# Antibody loops against ribosomal protein uL29

The target is large ribosomal subunit protein uL29 from the FCB group.

Target sequence: MKASEIRQRSLSELQELLGDKLSEVAGLRLQMITQHLENPLLIREARRDIARIQTILKEHDLGVHVLPGVSDAGMETPKGT

Starting antibody Fv, numbered sequentially along each chain: VH: EVQLVESGGGLVQPGGSLRLSCAASGFTGYFYGFHWVRQAPGKGLEWVASIIPFIGRTYYADSVKGRFTISADTSKNTAYLQMNSLRAEDTAVYYCARGELDEFGEFYMDYWGQGTLVTVSS VL: DIQMTQSPSSLSASVGDRVTITCRASQSILDYLAWYQQKPGKAPKLLIYSASSLQSGVPSRFSGSRSGTDFTLTISSLQPEDFATYYCQQYAHFSALQYTFGQGTKVEIK

Modelled complex:
Amino acid sequence: MKASEIRQRSLSELQELLGDKLSEVAGLRLQMITQHLENPLLIREARRDIARIQTILKEHDLGVHVLPGVSDAGMETPKGT
Amino acid sequence: EVQLVESGGGLVQPGGSLRLSCAASGFTGYFYGFHWVRQAPGKGLEWVASIIPFIGRTYYADSVKGRFTISADTSKNTAYLQMNSLRAEDTAVYYCARGELDEFGEFYMDYWGQGTLVTVSS
Amino acid sequence: DIQMTQSPSSLSASVGDRVTITCRASQSILDYLAWYQQKPGKAPKLLIYSASSLQSGVPSRFSGSRSGTDFTLTISSLQPEDFATYYCQQYAHFSALQYTFGQGTKVEIK
């Protein structure tokens, strides 16, 4: 998933997307532990998506790239120190 | 400074209830979990419950499912453990711990509070 | 459930000794194992994560290794401040969220 696609989402959509990605990684890791995973690149690709979401959420908190949608039901931007 | 401060421990009779709090400060970002880990007197560490506040997911050890509820208030950066139907074997020091999720959605507990004692006794 | 079998349950050693503590996982957990140190009356402290990665601020005399489902914590030259109980913890199963600790190893200085 490209960073540009992630940046088009609202904060609440990213909460849902992150939850889905964490479940995907957990499932892939269970397949790896039980030796049912045929393509280990799937774990690496899911890792990259989680890392991209983390970066984009940090940019939102810092005000560098504020995500669309002011009606998000999710997190407020943390105050700086 | 990163800090975790537990409160709410005390003496309670079997069948009773307590609510523990874990106030966090100095943490930023979305990718963290709160954990409760307990230690009975003279015994080892036992994981109790975890929450990932950003996605609202909760997880419980089998020994506490149906009796304990973990929750978080992100506006206060605080986690809670509601303990119902307490038993003598729940007597322990309860630690709050925190860890950041890695790219695999796993986390180890890199910050710990000092613990709060819960005693369940007649 | 993944069971973590930690051994020995206790040991006595002299300052300067090489100390090894082992954990065995009941099934594969890859490298998702952490080691903690706990001194009496204190909260645990993270030493090692990902089986072999040293946490920031932890002395280099601590090291971790993995061979299959067997994990080892080594203290290369035991110091007086290393008197503590040590725990391993597996964190391989996020979706099942079964975090399991070993039963601990108490290290006593002779």

All structures and binding outcomes here are computational predictions, and none has been measured.

## Loops along the target's helices

Problem: VH Glu103, in CDR-H3, packs against target Arg47 and forms a salt bridge with it. How does E103D compare with the starting design?

Solution: The variant is predicted to bind worse, and no reliable pose emerges. Aspartate keeps the charge but is one carbon shorter, so it may struggle to reach the arginine.

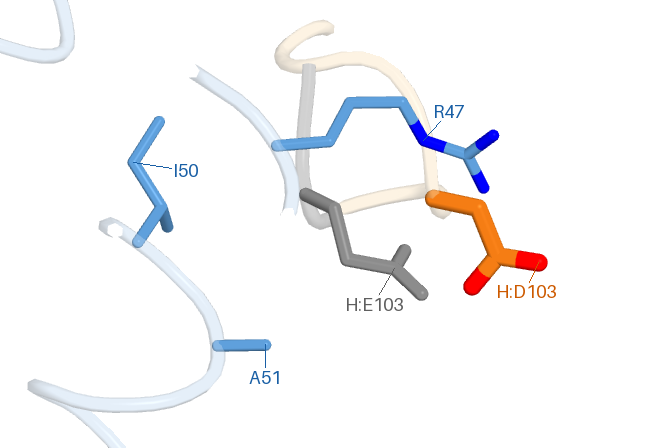
VH E103D overlaid on the earlier pose near target Arg47, with the old side chain gray, the new one orange and target residues blue. Dashes in these pictures mark polar contacts in a single prediction; a bond that most other predictions lack is treated as absent in the text.

Problem: VH Tyr30, in CDR-H1, rests against target Leu11 and Asp61. What does Y30P do?

Solution: Predicted binding is worse, with the antibody's placement uncertain. Proline offers less packing surface and restricts the backbone, and either could matter.

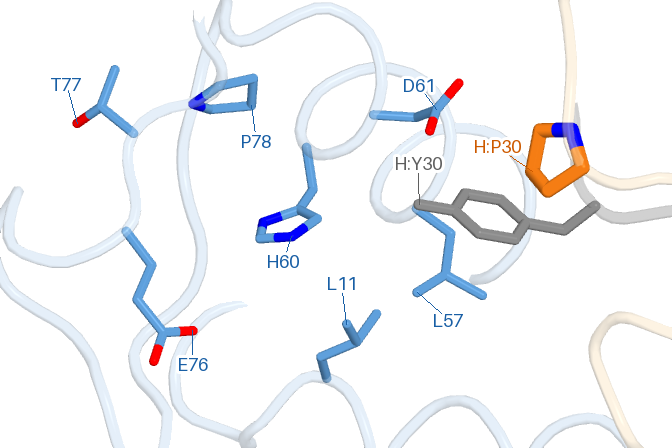
VH Y30P with target Leu11, Leu57 and Asp61.

Problem: VL His93, in CDR-L3, lies against target Ile33. How does H93F fare?

Solution: It is predicted to bind worse and cannot be placed with confidence. Phenylalanine would seem a natural partner for isoleucine, so the contacts leave this unexplained.

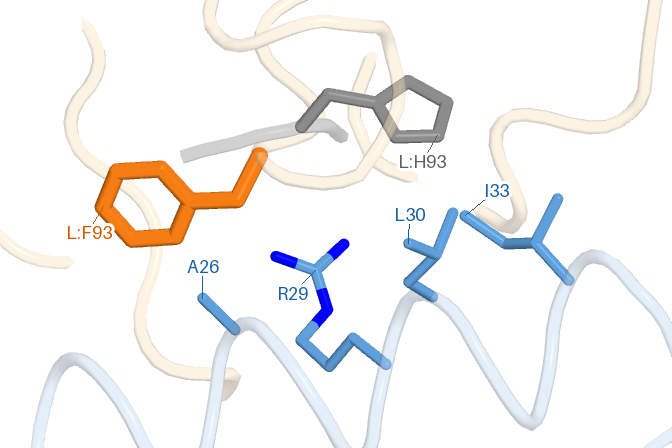
VL H93F overlaid on the earlier pose near target Leu30 and Ile33.

Problem: VH Phe54, in CDR-H2, contacts target Leu11, Gln15, Leu18 and Leu57, and makes a backbone hydrogen bond to Gln15. What follows from F54N?

Solution: The swap gives worse predicted binding and no dependable pose. A small polar amide is probably a poor cover for this leucine-rich patch. The starting design remains the running best.

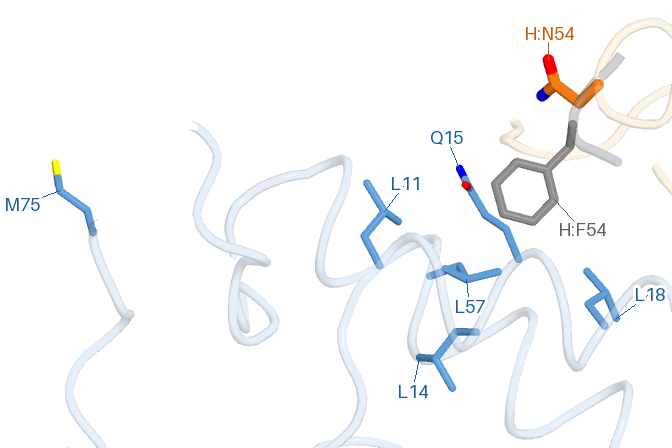
VH F54N with target Leu11, Gln15, Leu18 and Leu57.

## CDR-H1 and the light chain

Problem: One variant combines VH Y30I with VL L30I, Y32F and S95L. Beforehand, VH Tyr30 meets target Leu11 and Asp61. In CDR-L1, VL Leu30 meets target Met32 and VL Tyr32 meets target Arg29, while VL Ser95 in CDR-L3 grazes target Ala26. What is the combined effect?

Solution: This variant is predicted to bind far better and becomes the running best, carrying all four swaps forward. The pose shifts. VH Ile30 lies against target Lys58 and Asp61, and VL Ile30 against target Arg29, Leu30 and Ile33. VL Leu95 covers target Ala26 and Leu30, while VL Phe32 only brushes Arg29.

Elsewhere, VH Arg57 gains a salt bridge with target Asp20, and VL Phe94 reaches target Leu22. VH Phe54 stops packing against target Gln15, VH Leu101 loses a backbone hydrogen bond to target Gln54, and the VH Glu103 salt bridge disappears. Broader nonpolar packing by VL may outweigh these losses, but no single swap can be credited.

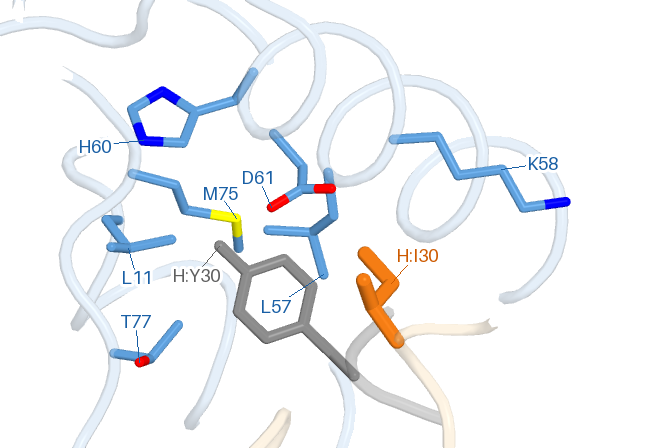
VH Y30I with target Leu11, Lys58 and Asp61.

Problem: VH Ile30 now sits against target Lys58 and Asp61. How does I30K compare with the running best?

Solution: Binding is predicted to be far worse, and the pose is unresolved. Lysine could in principle pair with Asp61, but repulsion from Lys58 or the loss of compact nonpolar packing may dominate.

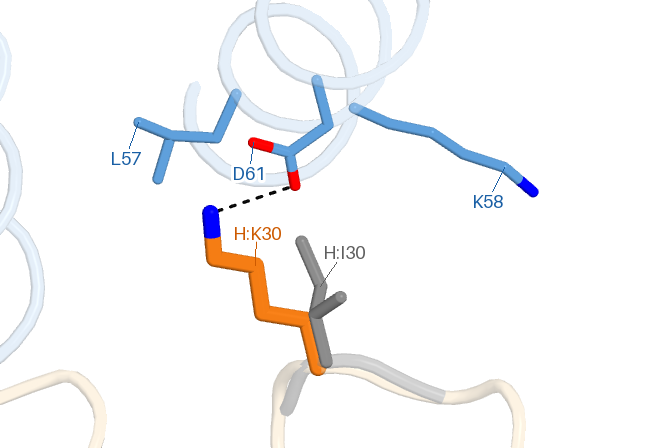
VH I30K with target Leu57, Lys58 and Asp61.

## CDR-H2 and nearby loops

Problem: In the running best, VH Phe54 packs against target Leu18. What happens with F54L?

Solution: The variant is predicted to bind worse. VH Leu54 instead contacts target Gln15, with a backbone hydrogen bond, and the pose moves. VH Ile30 trades target Lys58 for Leu57, and VH Glu103 regains its salt bridge. However, VH Leu101 leaves target Leu22 and VL Ile30 leaves target Arg29. The larger, flat ring probably seats the loop on Leu18 more effectively.

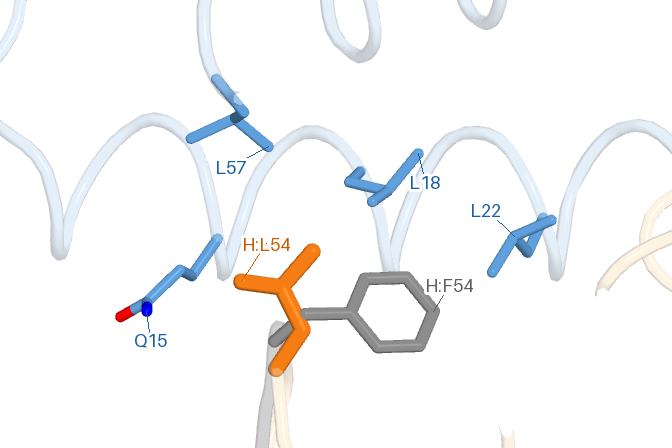
VH F54L with target Gln15, Leu18, Leu22 and Leu57.

Problem: VH Pro53, also in CDR-H2, only skims target Gln15 and Pro78. What does P53L bring?

Solution: Predicted binding is far worse, with no trustworthy pose. Since proline makes so little contact, its role may be to shape the loop that presents VH Phe54 and Ile55.

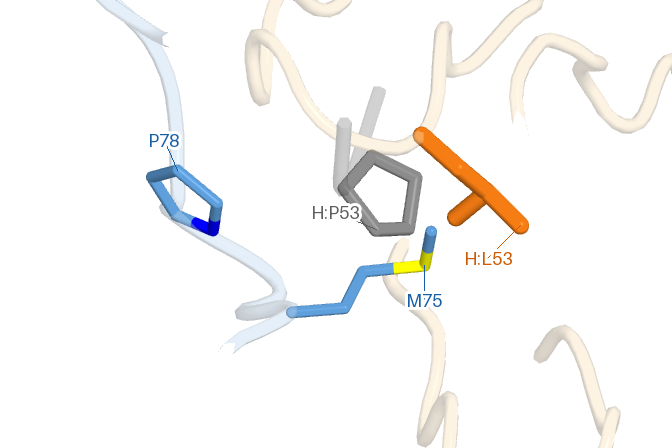
VH P53L with target Met75 and Pro78.

Problem: A variant joins VH F31S, P53V and I55H with VL F94I. VH Phe31 contacts target Gln54, Leu57 and Lys58, VH Pro53 skims target Gln15 and Pro78, and VH Ile55 covers target Leu18 and Gly19. VL Phe94 meets target Leu22 and Ser23. How does the set perform?

Solution: It is predicted to bind far worse, and its placement is unclear. Losing two aromatic rings, an aliphatic contact and the proline could all contribute, but their effects cannot be separated.

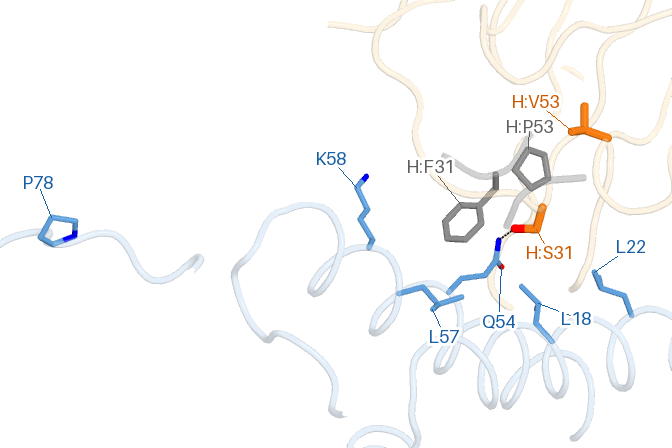
VH F31S and P53V with target Leu18, Gln54, Leu57, Lys58 and Pro78.

Problem: VH Ile55 lies over target Leu18 and Gly19. What is the effect of I55T alone?

Solution: The prediction is for far worse binding, without a settled pose. Threonine is also branched, but it is smaller and carries a hydroxyl. The surface exposed beside glycine likely suits a fully nonpolar side chain.

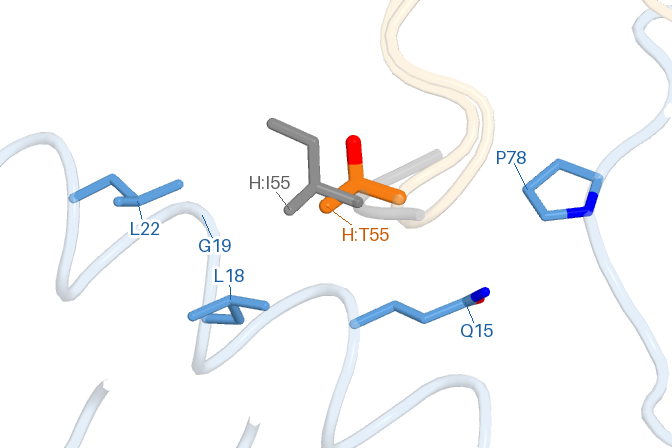
VH I55T overlaid on the earlier pose near target Leu18, Gly19 and Leu22.

Problem: Return to VH Phe54 and its contact with target Leu18. How does F54I fare?

Solution: This swap is predicted to bind far worse. The pose shifts, and VH Ile54 merely grazes target Gln15. VH Ile30 moves from target Lys58 to Leu57, VL Phe94 moves from target Leu22 to Ala26, and VL Leu95 loses Ala26. With asparagine, leucine and isoleucine all falling short, the site appears to need the ring's size and shape, beyond simple hydrophobicity.

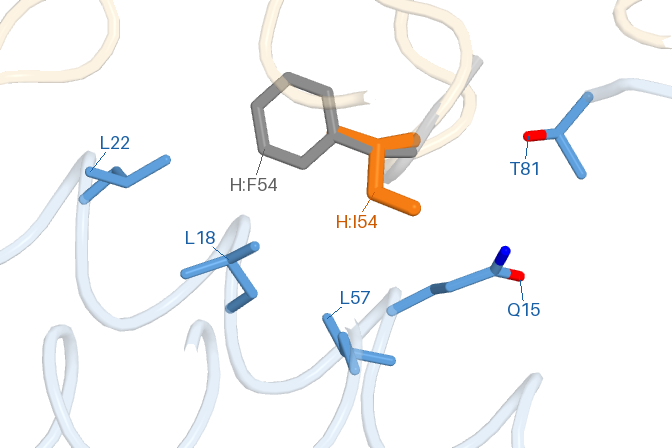
VH F54I with target Gln15, Leu18, Leu22 and Leu57.

Problem: Consider VH F31L and L101F together with VL S28V and F94N. VH Phe31 rests on target Gln54, Leu57 and Lys58, and VH Leu101 on target Leu22. VL Ser28 brushes target Leu30 and Ile33, and VL Phe94 contacts target Leu22 and Ser23. What results?

Solution: Far worse binding is predicted, and no pose is convincing. Two swaps alter the packing around target Leu22, a plausible cause, though none is tested alone. The running best is unchanged.

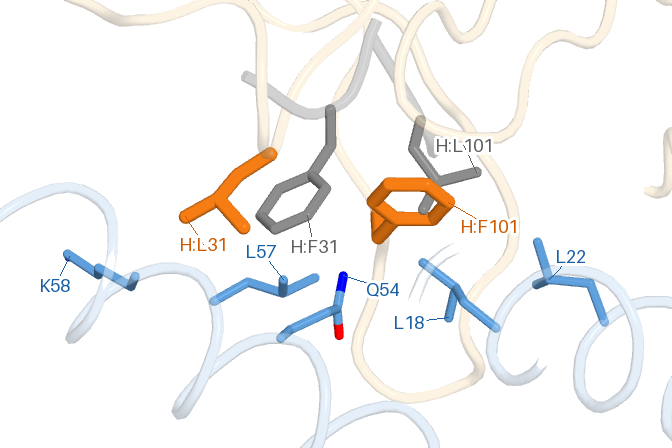
VH F31L and L101F with target Leu22, Gln54, Leu57 and Lys58.

## CDR-L3, CDR-H2 and CDR-H3

Problem: VL Ala92, in CDR-L3, has no consistent contact with the target. What does A92L do?

Solution: The variant is predicted to bind better and becomes the running best. VL Leu92 only just reaches target Ala26. Meanwhile, VL Leu95 gains target Gly27 and VH Ile51 gains target Pro78, although VH Phe104 loses a backbone hydrogen bond to target Arg29. The benefit may be indirect, with the larger side chain settling the surrounding loops.

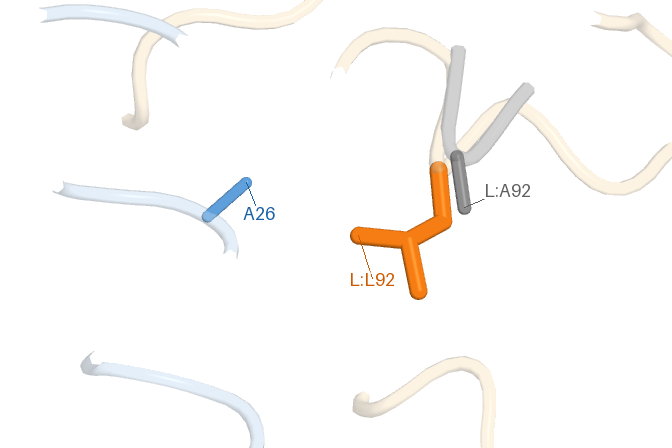
VL A92L with target Ala26.

Problem: VH Pro53 now lightly touches target Gln15 and Glu76. How does P53I compare?

Solution: It is predicted to bind far worse, with the pose left in doubt. As with leucine, a bulkier side chain does not replace proline, again suggesting a role in loop shape.

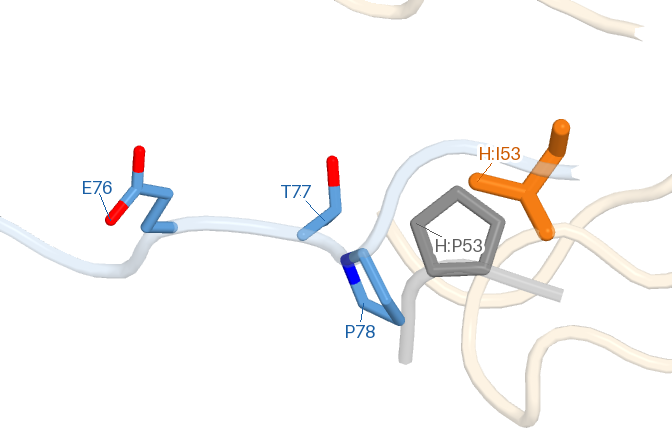
VH P53I with target Glu76, Thr77 and Pro78.

Problem: VH Gly105, in CDR-H3, makes only a glancing contact with target Leu22. What comes of G105Y?

Solution: Predicted binding is better, and the swap joins the running best. VH Tyr105 packs against target Leu22, Arg47 and Ile50, and VH Ile55 also reaches Leu22. The ring probably fills space that glycine leaves empty, covering nonpolar side chains while lying alongside the arginine.

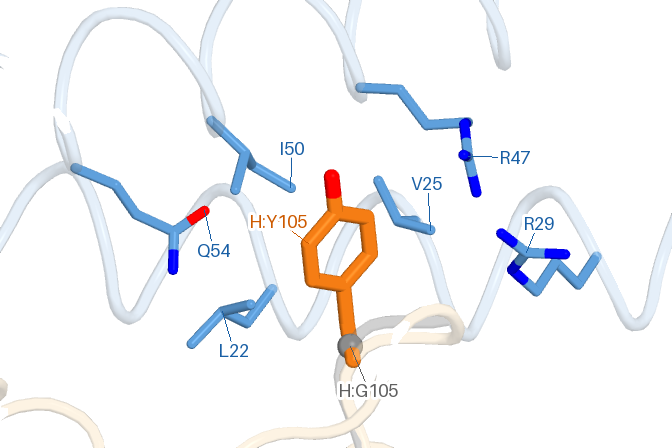
VH G105Y with target Leu22, Arg47 and Ile50.

## What uL29 wants from a binder

The overall best design carries VH Y30I and G105Y with VL L30I, Y32F, A92L and S95L. It is predicted to bind far better than the start, and its modelled interface is moderately confident.

Final sequences: VH: EVQLVESGGGLVQPGGSLRLSCAASGFTGIFYGFHWVRQAPGKGLEWVASIIPFIGRTYYADSVKGRFTISADTSKNTAYLQMNSLRAEDTAVYYCARGELDEFYEFYMDYWGQGTLVTVSS VL: DIQMTQSPSSLSASVGDRVTITCRASQSIIDFLAWYQQKPGKAPKLLIYSASSLQSGVPSRFSGSRSGTDFTLTISSLQPEDFATYYCQQYLHFLALQYTFGQGTKVEIK

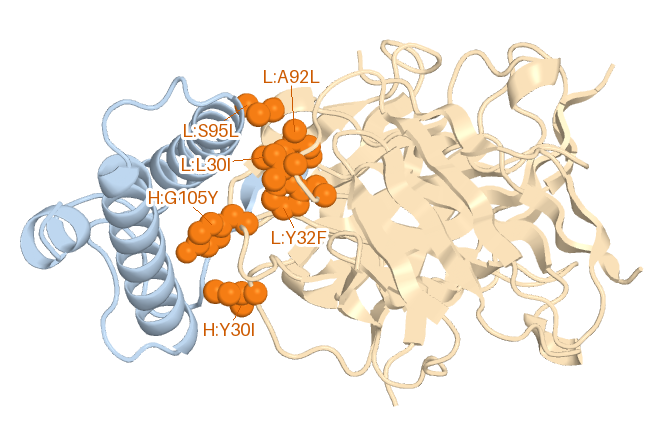
The final complex, with the target pale blue, the binder pale orange and side chains that differ from the start as orange spheres.

The predictions favor broad nonpolar coverage of the target's helices, centered on Leu18 and Leu22. That patch takes an aromatic ring at VH 54 and an aliphatic side chain at VH 55, joined on Leu22 by VH Leu101 and VL Phe94. A large ring at VH 105 extends the packing to target Arg47 and Ile50.

On one side, aliphatic VL Ile30 and Leu95 cover the target from Ala26 to Ile33, with VL Leu92 nearby and VH Phe104 against target Arg29. On the other, VH Phe31 meets target Gln54 and Leu57, and VH Ile30 meets target Asp61. Polar links include VH Arg57 to target Asp20 and the Glu16 backbone, and framework VH Thr74 to target Thr77, though no swap tests them.

The predictions favor keeping VH Pro53 despite its slight contact. They disfavor smaller or polar side chains at VH 54 and 55, lysine or proline at VH 30 and, in the starting design, aspartate at VH 103 or phenylalanine at VL 93.